# Side-chain chemistry at the interface of a minibinder and a PemK/MazF toxin

A protein surface that mixes exposed backbone, nonpolar side chains and charged loops poses a problem of compensation: a binder must replace the interactions with water that it removes, while fitting the shape beneath. The site examined here, on a type II toxin-antitoxin system PemK/MazF family toxin from Bacillota, had this character. All structures and binding outcomes were computed predictions, with no experimental support.

Target sequence: MEKKIMRGDIFYADLGTAIGSEQGGVRPVLIIQNNVGNKYSPTVIIAAITGSKKAEIPTHIMFSKHSSLRSKSTVLLEQIRTIDKSRLMGYIGNTSVRTQKKIDQALAVSIGIQKRKRR

Starting minibinder, 94 residues: MSERERKLKFGKVVSVEEEKDGGGIIHYILIPRLENGKPYLDMYRDFEDFSLELVKTYKIKSLELLIEFMKEHGNKDEPLTYSEFKEKAKEIEV

Structure prediction before any mutation:
């Protein structure tokens, strides 16, 4: 079976020119879009990944060194974008279930969604 | 996108390491690319912040050879050495 884009995958992507504090250039990104969208849409929703040290805030999730990423990785859930699939360049790997749970929590914080069960 | 193009795009990228005199290591990432039906292999220098800088492009003899190269080397945990890559590149580049 051929590989498909799945939520939790990491790819290199060309994010283009950044302005100010935006993450740009060719760098790793995390796929955060649901898998129906990943299958059928011409676009994907991604979050930027950096090896640079970042402030410890709820939307910055650090995860273990991936085999293809040489150093500690931080995904920035406040730097989410929709990009055309053509911007995806090379596949790096997938994230663990534990990391994906942390990412879910950080996404909720980033976009103002309450995660707690209603009373 | 054709099935062959998909196999190429979703093949795991290949890591290369070059040991320099003095013990330093330069890290590279090989990313395959198809442009107007023609297969290329791009070598990027991989910096500590994960930014990539293109340093060289190899024109590959055929899409099939590029797919095979990526399949063979992209699934390994250990990077290729620079000299190993140069030898393999001679076999597949135009």
């Amino acid at each position: 079976m051929e590989k498909k884009i799945m939520r939790g995958d990491i790819f290199y992507a060309d994010l283009g020119t950044a302005i100010g504090s935006e993450q740009g250039g060719v760098r790793p990104v995390l796929i955060i879009q649901n898998n129906v969208g990943n299958k059928y849409s011409p676009t994907v929703i991604i979050a930027a990944i950096t090896g640079s040290k970042k402030a410890e805030i709820p939307t910055h999730i650090m995860f273990s060194k991936h085999s293809s990423l040489r150093s500690k990785s931080t995904v920035l859930l406040e730097q989410i974008r929709t990009i055309d699939k053509s911007r995806l360049m090379g596949y790096i790997g997938n994230t663990s279930v534990r990391t994906q749970k942390k990412i879910d929590q950080a996404l909720a914080v980033s976009i103002g969604i309450q995660k707690r069960k209603r009373r | 996108m054709s099935e062959r193009e998909r196999k190429l795009k979703f093949g795991k990228v290949v890591s290369v390491e070059e040991e320099k005199d003095g013990g330093g290591i330069i890290h590279y990432i090989l990313i395959p690319r198809l442009e107007n039906g023609k297969p290329y292999l791009d070598m990027y220098r991989d910096f500590e912040d994960f930014s990539l800088e293109l340093v060289k492009t190899y024109k590959i003899k055929s899409l099939e050879l590029l797919i095979e190269f990526m399949k063979e080397h992209g699934n390994k945990d250990e990077p290729l050495t620079y000299s190993e890559f140069k030898e393999k590149a001679k076999e597949i580049e135009v």

In the starting model, binder F50 lay among target P28, I49, L69 and their neighbours. Binder V13, I29, I31, Y44 and L52 covered a patch formed by target Y12, V26 and M89. Binder D46 formed a salt bridge with target R70, and the binder's first helix met the target's N-terminal segment. Each candidate was made from the best design so far, called the parent.

## K12V + D49L

With K12V + D49L, predicted binding deteriorated sharply, and the parent was kept. In the parent's loops, K12 had rested against target Y91, and D49 had shared a backbone hydrogen bond with target G51. The candidate could not be placed reliably on the target, so neither mutation's role could be traced.

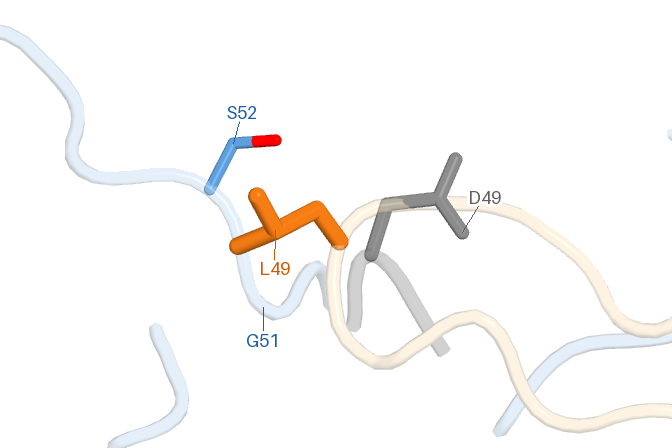
D49L beside target G51 and S52, with the old side chain gray, the new one orange and target residues blue. These views use one predicted model apiece and draw its polar contacts as dashes; the discussion ignores those that don't recur across predictions.

## S15N + F47Y

Carrying S15N + F47Y, the binder was predicted to hold the target more loosely and was set aside. Binder position 15, in strand 1, still only grazed target S68, while position 47, in strand 3, kept its backbone hydrogen bond to target R70. These unchanged contacts did not explain the decline.

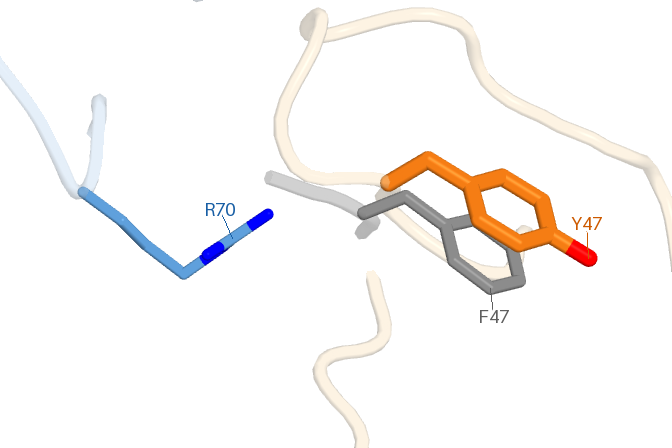
F47Y beside target R70.

## H27E

The H27E variant looked like a worse binder in the prediction and was not retained. In binder strand 2, glutamate preserved histidine's packing against target R70 and added a salt bridge. One possible reading was that pairing the charges did not repay the cost of stripping water from them.

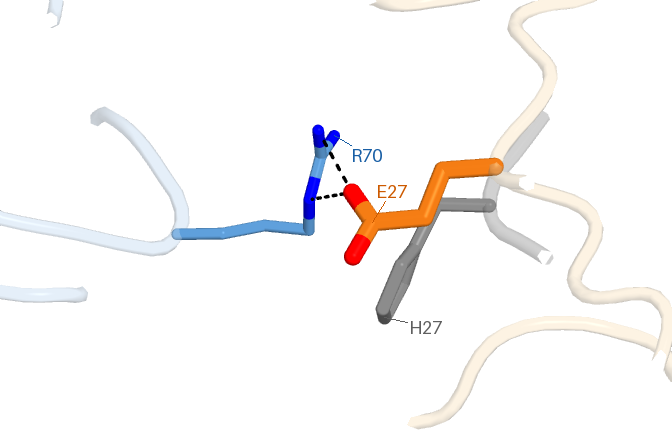
H27E with target R70.

## Y44I + D46Y + S51F

Y44I + D46Y + S51F greatly weakened predicted binding, leaving the parent in place. In the parent's strand 3, Y44 had contacted target M89 and D46 had paired with target R70, while S51 in strand 4 had skimmed target V26 and R27. No dependable complex emerged, and the contributions could not be separated.

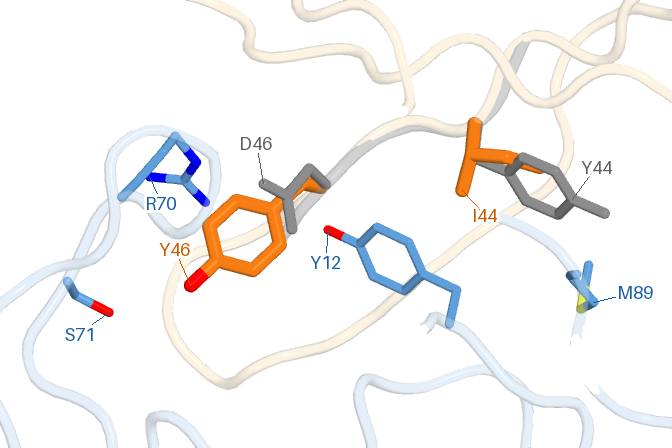
D46Y and Y44I laid onto the parent's pose, near target Y12, R70, S71 and M89.

## I29M + Y44F

With I29M + Y44F, the binder was expected to hold the target about as tightly as the parent, which was kept. Binder M29, in strand 2, maintained contact with target Y12 and reached S68. Binder F44 stayed against target M89 and added V26, while binder F10 lost its packing on target K3. Both mutated positions appeared to tolerate a similar nonpolar side chain.

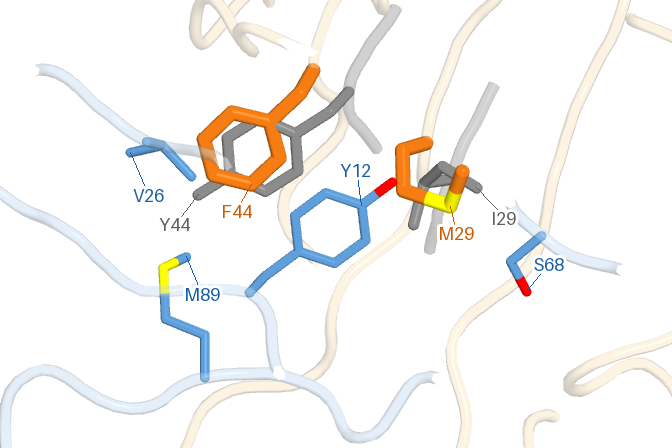
I29M and Y44F among target Y12, V26, S68 and M89.

## Y44E

The Y44E variant was modelled as a much poorer binder and was discarded. The aromatic ring that had covered target M89 became a carboxylate, and no reliable binding arrangement was found. Given the apparent tolerance of phenylalanine, this position probably needed a nonpolar surface more than a hydroxyl.

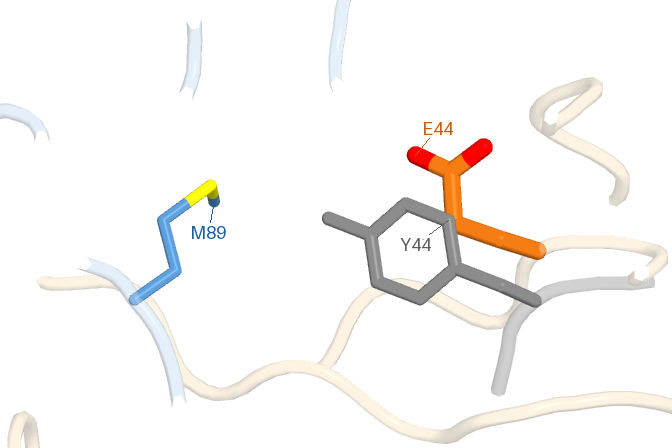
Y44E beside target M89.

## F10M

F10M improved predicted binding, and this candidate became the parent. In binder helix 1, phenylalanine had packed against target K3, I5 and F11, whereas methionine only brushed target K3 and Y91. Binder R6 lost its packing and salt bridge with target E2, and binder K7 now lay against that residue. A flexible side chain may have let the helix settle differently, although the contacts alone did not explain the gain.

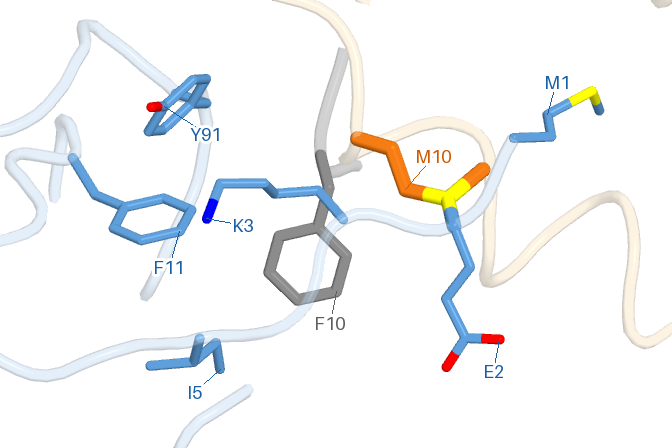
F10M among target E2, K3, I5, F11 and Y91.

## K9R + M10N + E48D

The binder bearing K9R + M10N + E48D was predicted to bind more loosely and was dropped. Its R9 only skimmed target M89, where K9 had lightly touched a wider area. Binder N10 packed against target K3 and hydrogen-bonded to its backbone, and binder loop residue D48 turned a marginal contact with target R70 into a salt bridge. The added polar contacts did not account for the result.

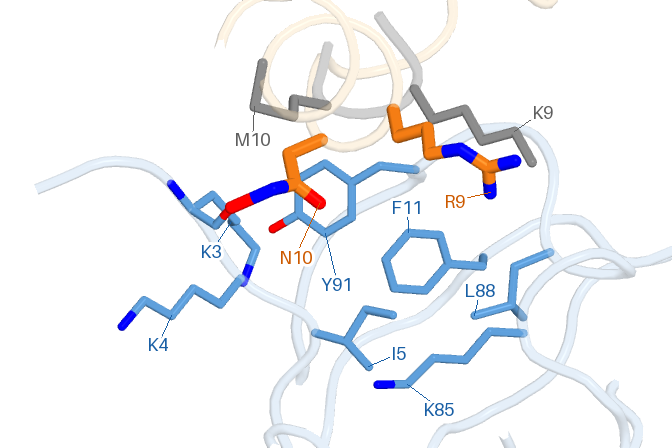
M10N and K9R near target K3, I5, F11, K85, L88 and Y91.

## M10A

The M10A variant appeared weaker than the parent in the prediction, so methionine stayed. Alanine exchanged light contacts with target K3 and Y91 for packing on E2, where binder R6 replaced binder K7. A methyl group may have been too short to support the same helix placement.

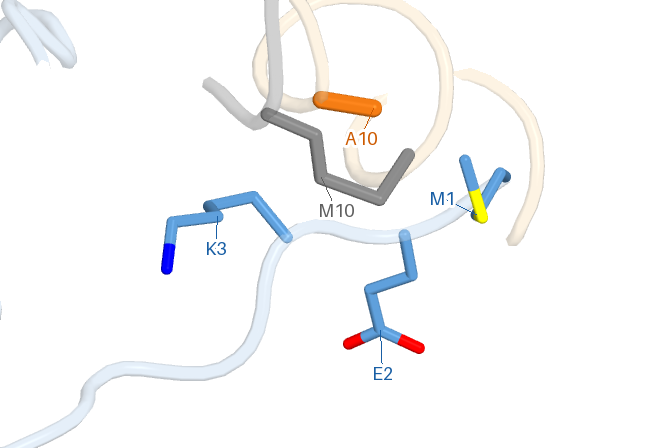
M10A beside target M1, E2 and K3.

## F50N + I67Y

Predicted binding fell steeply with F50N + I67Y, and neither mutation was kept. Binder F50, in strand 4, had filled the pocket around target P28, I49 and L69, whereas binder I67, in helix 2, had made no persistent target contact. The candidate gave no trustworthy pose. Loss of the ring was the likelier cause, although an effect of I67Y on the fold could not be excluded.

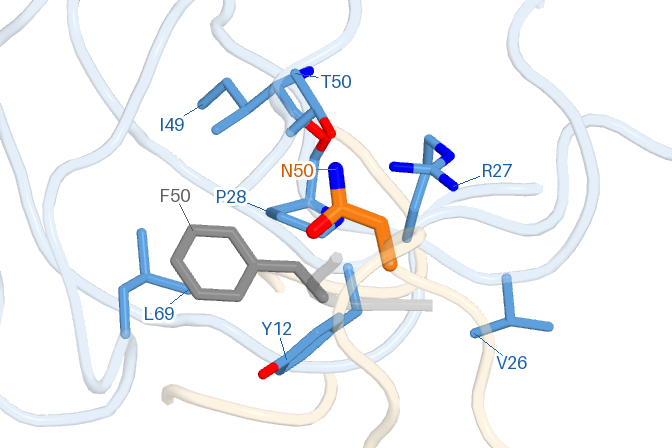
F50N laid onto the parent's pose, among target residues including P28, I49, T50 and L69.

## D46Y

With D46Y alone, the binder was predicted to hold the target far more loosely and was rejected. Tyrosine lost aspartate's salt bridge and backbone hydrogen bond to target R70, making only glancing contacts nearby. Binder F47 also lost its bond to that arginine, which instead engaged binder E17 and H27. The bulky ring seemed to fit poorly against this target loop.

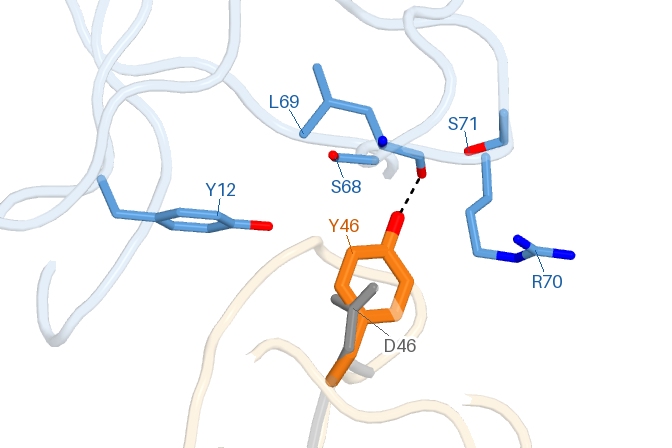
D46Y near target Y12, S68, L69, R70 and S71.

## M10D

The M10D variant was computed to be a worse binder, and the parent stood. Aspartate merely grazed target K4 in place of K3 and Y91, and binder K7 lost its packing on target E2. Despite the nearby target lysines, a short acidic side chain appeared to be a poor substitute for methionine.

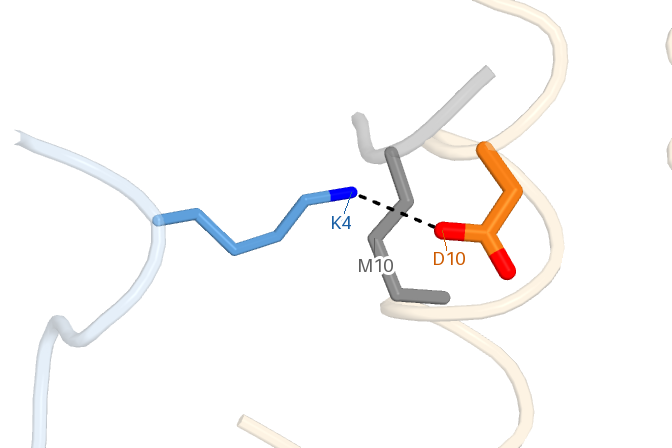
M10D beside target K4, with the parent laid onto the new pose.

## G11L + D46Q

G11L + D46Q greatly improved predicted binding, and both mutations were carried forward. Binder Q46 gave up aspartate's bonds to target R70 and hydrogen-bonded to target Y12 and the S68 backbone, plausibly because its longer amide could both donate and accept. Binder loop residue L11, like glycine, scarcely met target Y91. Elsewhere, binder M1 and K9 engaged target K85 and L88, respectively, while binder F50 lost its packing on target I49. Neither mutation could be credited alone, but the salt bridge was evidently dispensable in this combination.

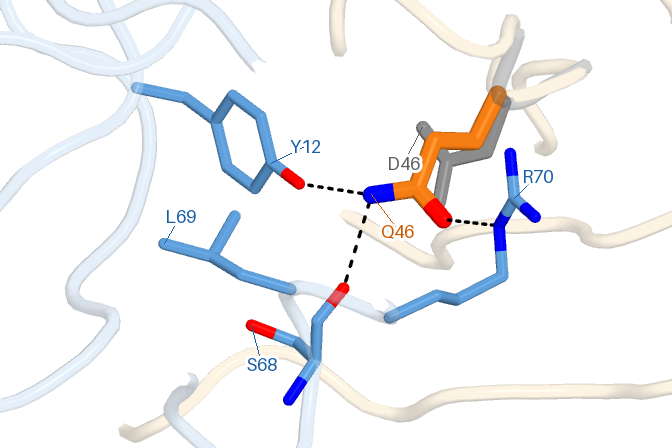
D46Q with target Y12, S68, L69 and R70.

## H27E + E48D + F50Y

With H27E + E48D + F50Y, the binder was predicted to bind more tightly and became the parent. Binder Y50 kept a ring in the pocket, regained target I49, and added hydrogen bonds to target S71 and S73. Binder E27 still lay against target R70 but lacked histidine's hydrogen bond, and binder D48 remained peripheral. A hydroxyl meeting the pocket's serines offered a plausible explanation, particularly as H27E had been unfavourable earlier, but F50Y was not tested alone.

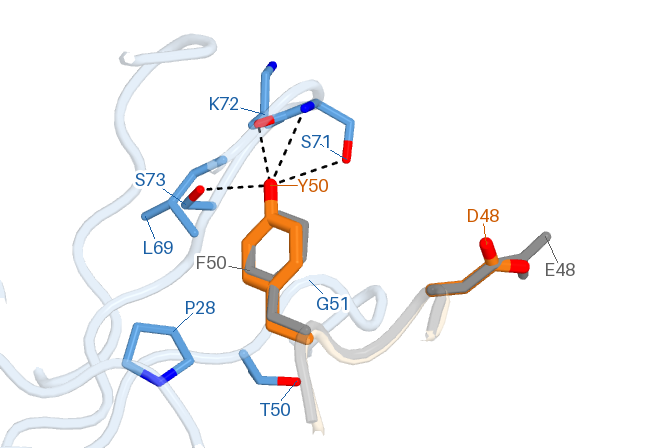
F50Y and E48D near target P28, T50, G51, L69, S71 and S73.

## V13R

The V13R variant looked like a far worse binder in the model and was not adopted. This binder loop position kept its backbone pairing with target Y91 and packing on Y12, but exchanged target G90 for I92. Arginine also hydrogen-bonded to the target S68 backbone, while binder Q46 lost that bond. The long, charged side chain may therefore have displaced a useful interaction in a space suited to valine.

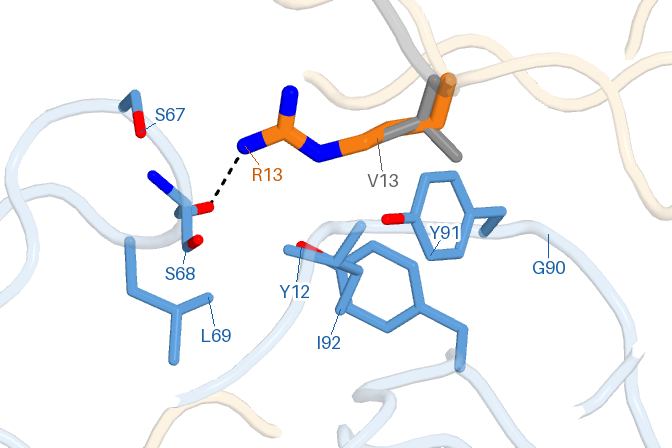
V13R among target Y12, S68, G90, Y91 and I92.

## E17Y

Predicted binding held steady with E17Y, and the parent was retained. In binder strand 1, a salt bridge to target R70 gave way to a hydrogen bond and packing against the same arginine, while binder E27 lost its contact there. The two ways of engaging arginine appeared roughly equivalent.

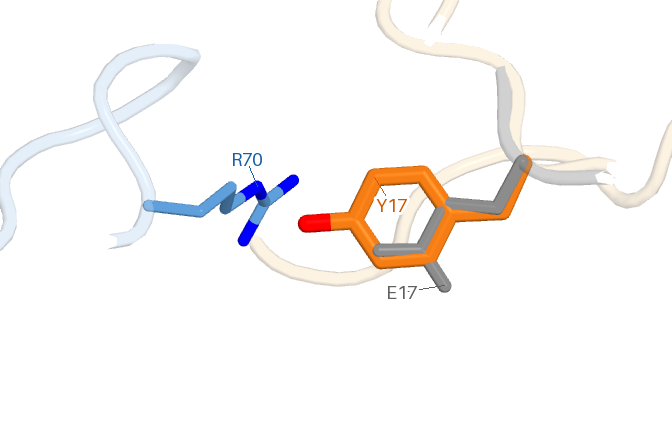
E17Y beside target R70.

## M10A + Y50F + S83E

The binder with M10A + Y50F + S83E was predicted to bind much more loosely and was set aside. In this parent, M10 had packed against target K3, I5 and F11. The pose now shifted, with binder A10 meeting target Y12 and the Y91 backbone. Binder M1 and K9 lost contacts around target K85 to L88, while binder K7 gained a salt bridge to target D9. Binder F50 occupied the pocket without the serine hydrogen bonds, and position 83, in binder helix 3, still made no steady contact. Both the shortened helix side chain and the missing hydroxyl may have contributed.

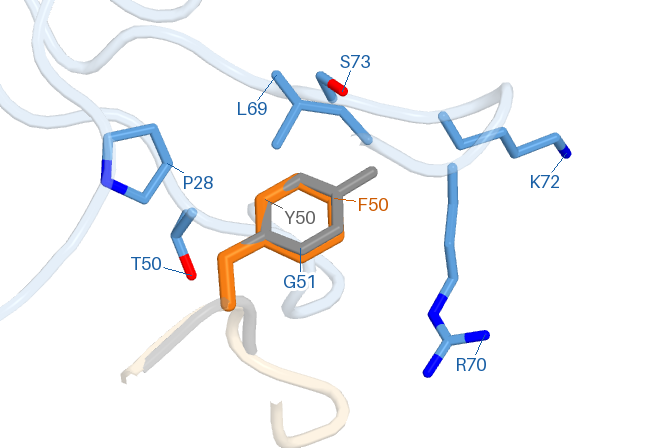
Y50F among target P28, T50, G51, L69, R70 and S73.

## The resulting design and the target's preferences

The best design combined F10M + G11L + H27E + D46Q + E48D + F50Y and was predicted to bind far better than the start.

Final sequence: MSERERKLKMLKVVSVEEEKDGGGIIEYILIPRLENGKPYLDMYRQFDDYSLELVKTYKIKSLELLIEFMKEHGNKDEPLTYSEFKEKAKEIEV

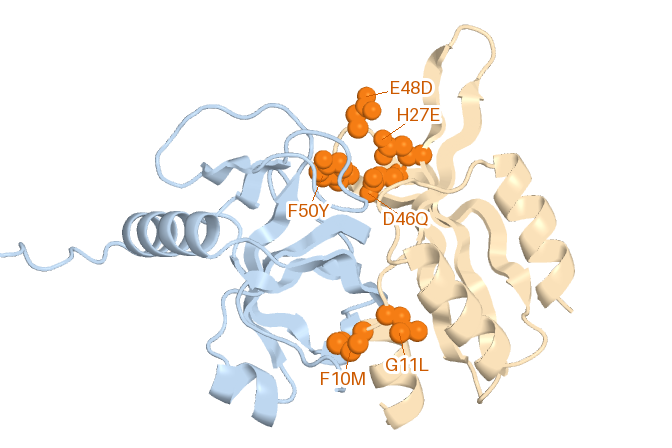
The whole final complex, with the target pale blue, the binder pale orange and side chains differing from the start as orange spheres.

The predictions favoured an aromatic ring at binder position 50, preferably tyrosine, which reached target S71 and S73. They also favoured nonpolar cover for target Y12, V26 and M89, supplied by binder V13, I29, I31, L52 and an aromatic residue at 44, alongside backbone pairing with target V26, G51 and Y91. Methionine fared best at binder position 10, and glutamine at 46 did well together with leucine at 11. Binder position 17 accepted either glutamate or tyrosine.

The substitutions to avoid in the binder were glutamate at 44, arginine at 13, tyrosine at 46, short side chains at 10 and, probably, any that removed the ring at 50. Added salt bridges to target R70 did not accompany better predicted binding, which appeared to depend more on side-chain fit and well-placed hydrogen bonds.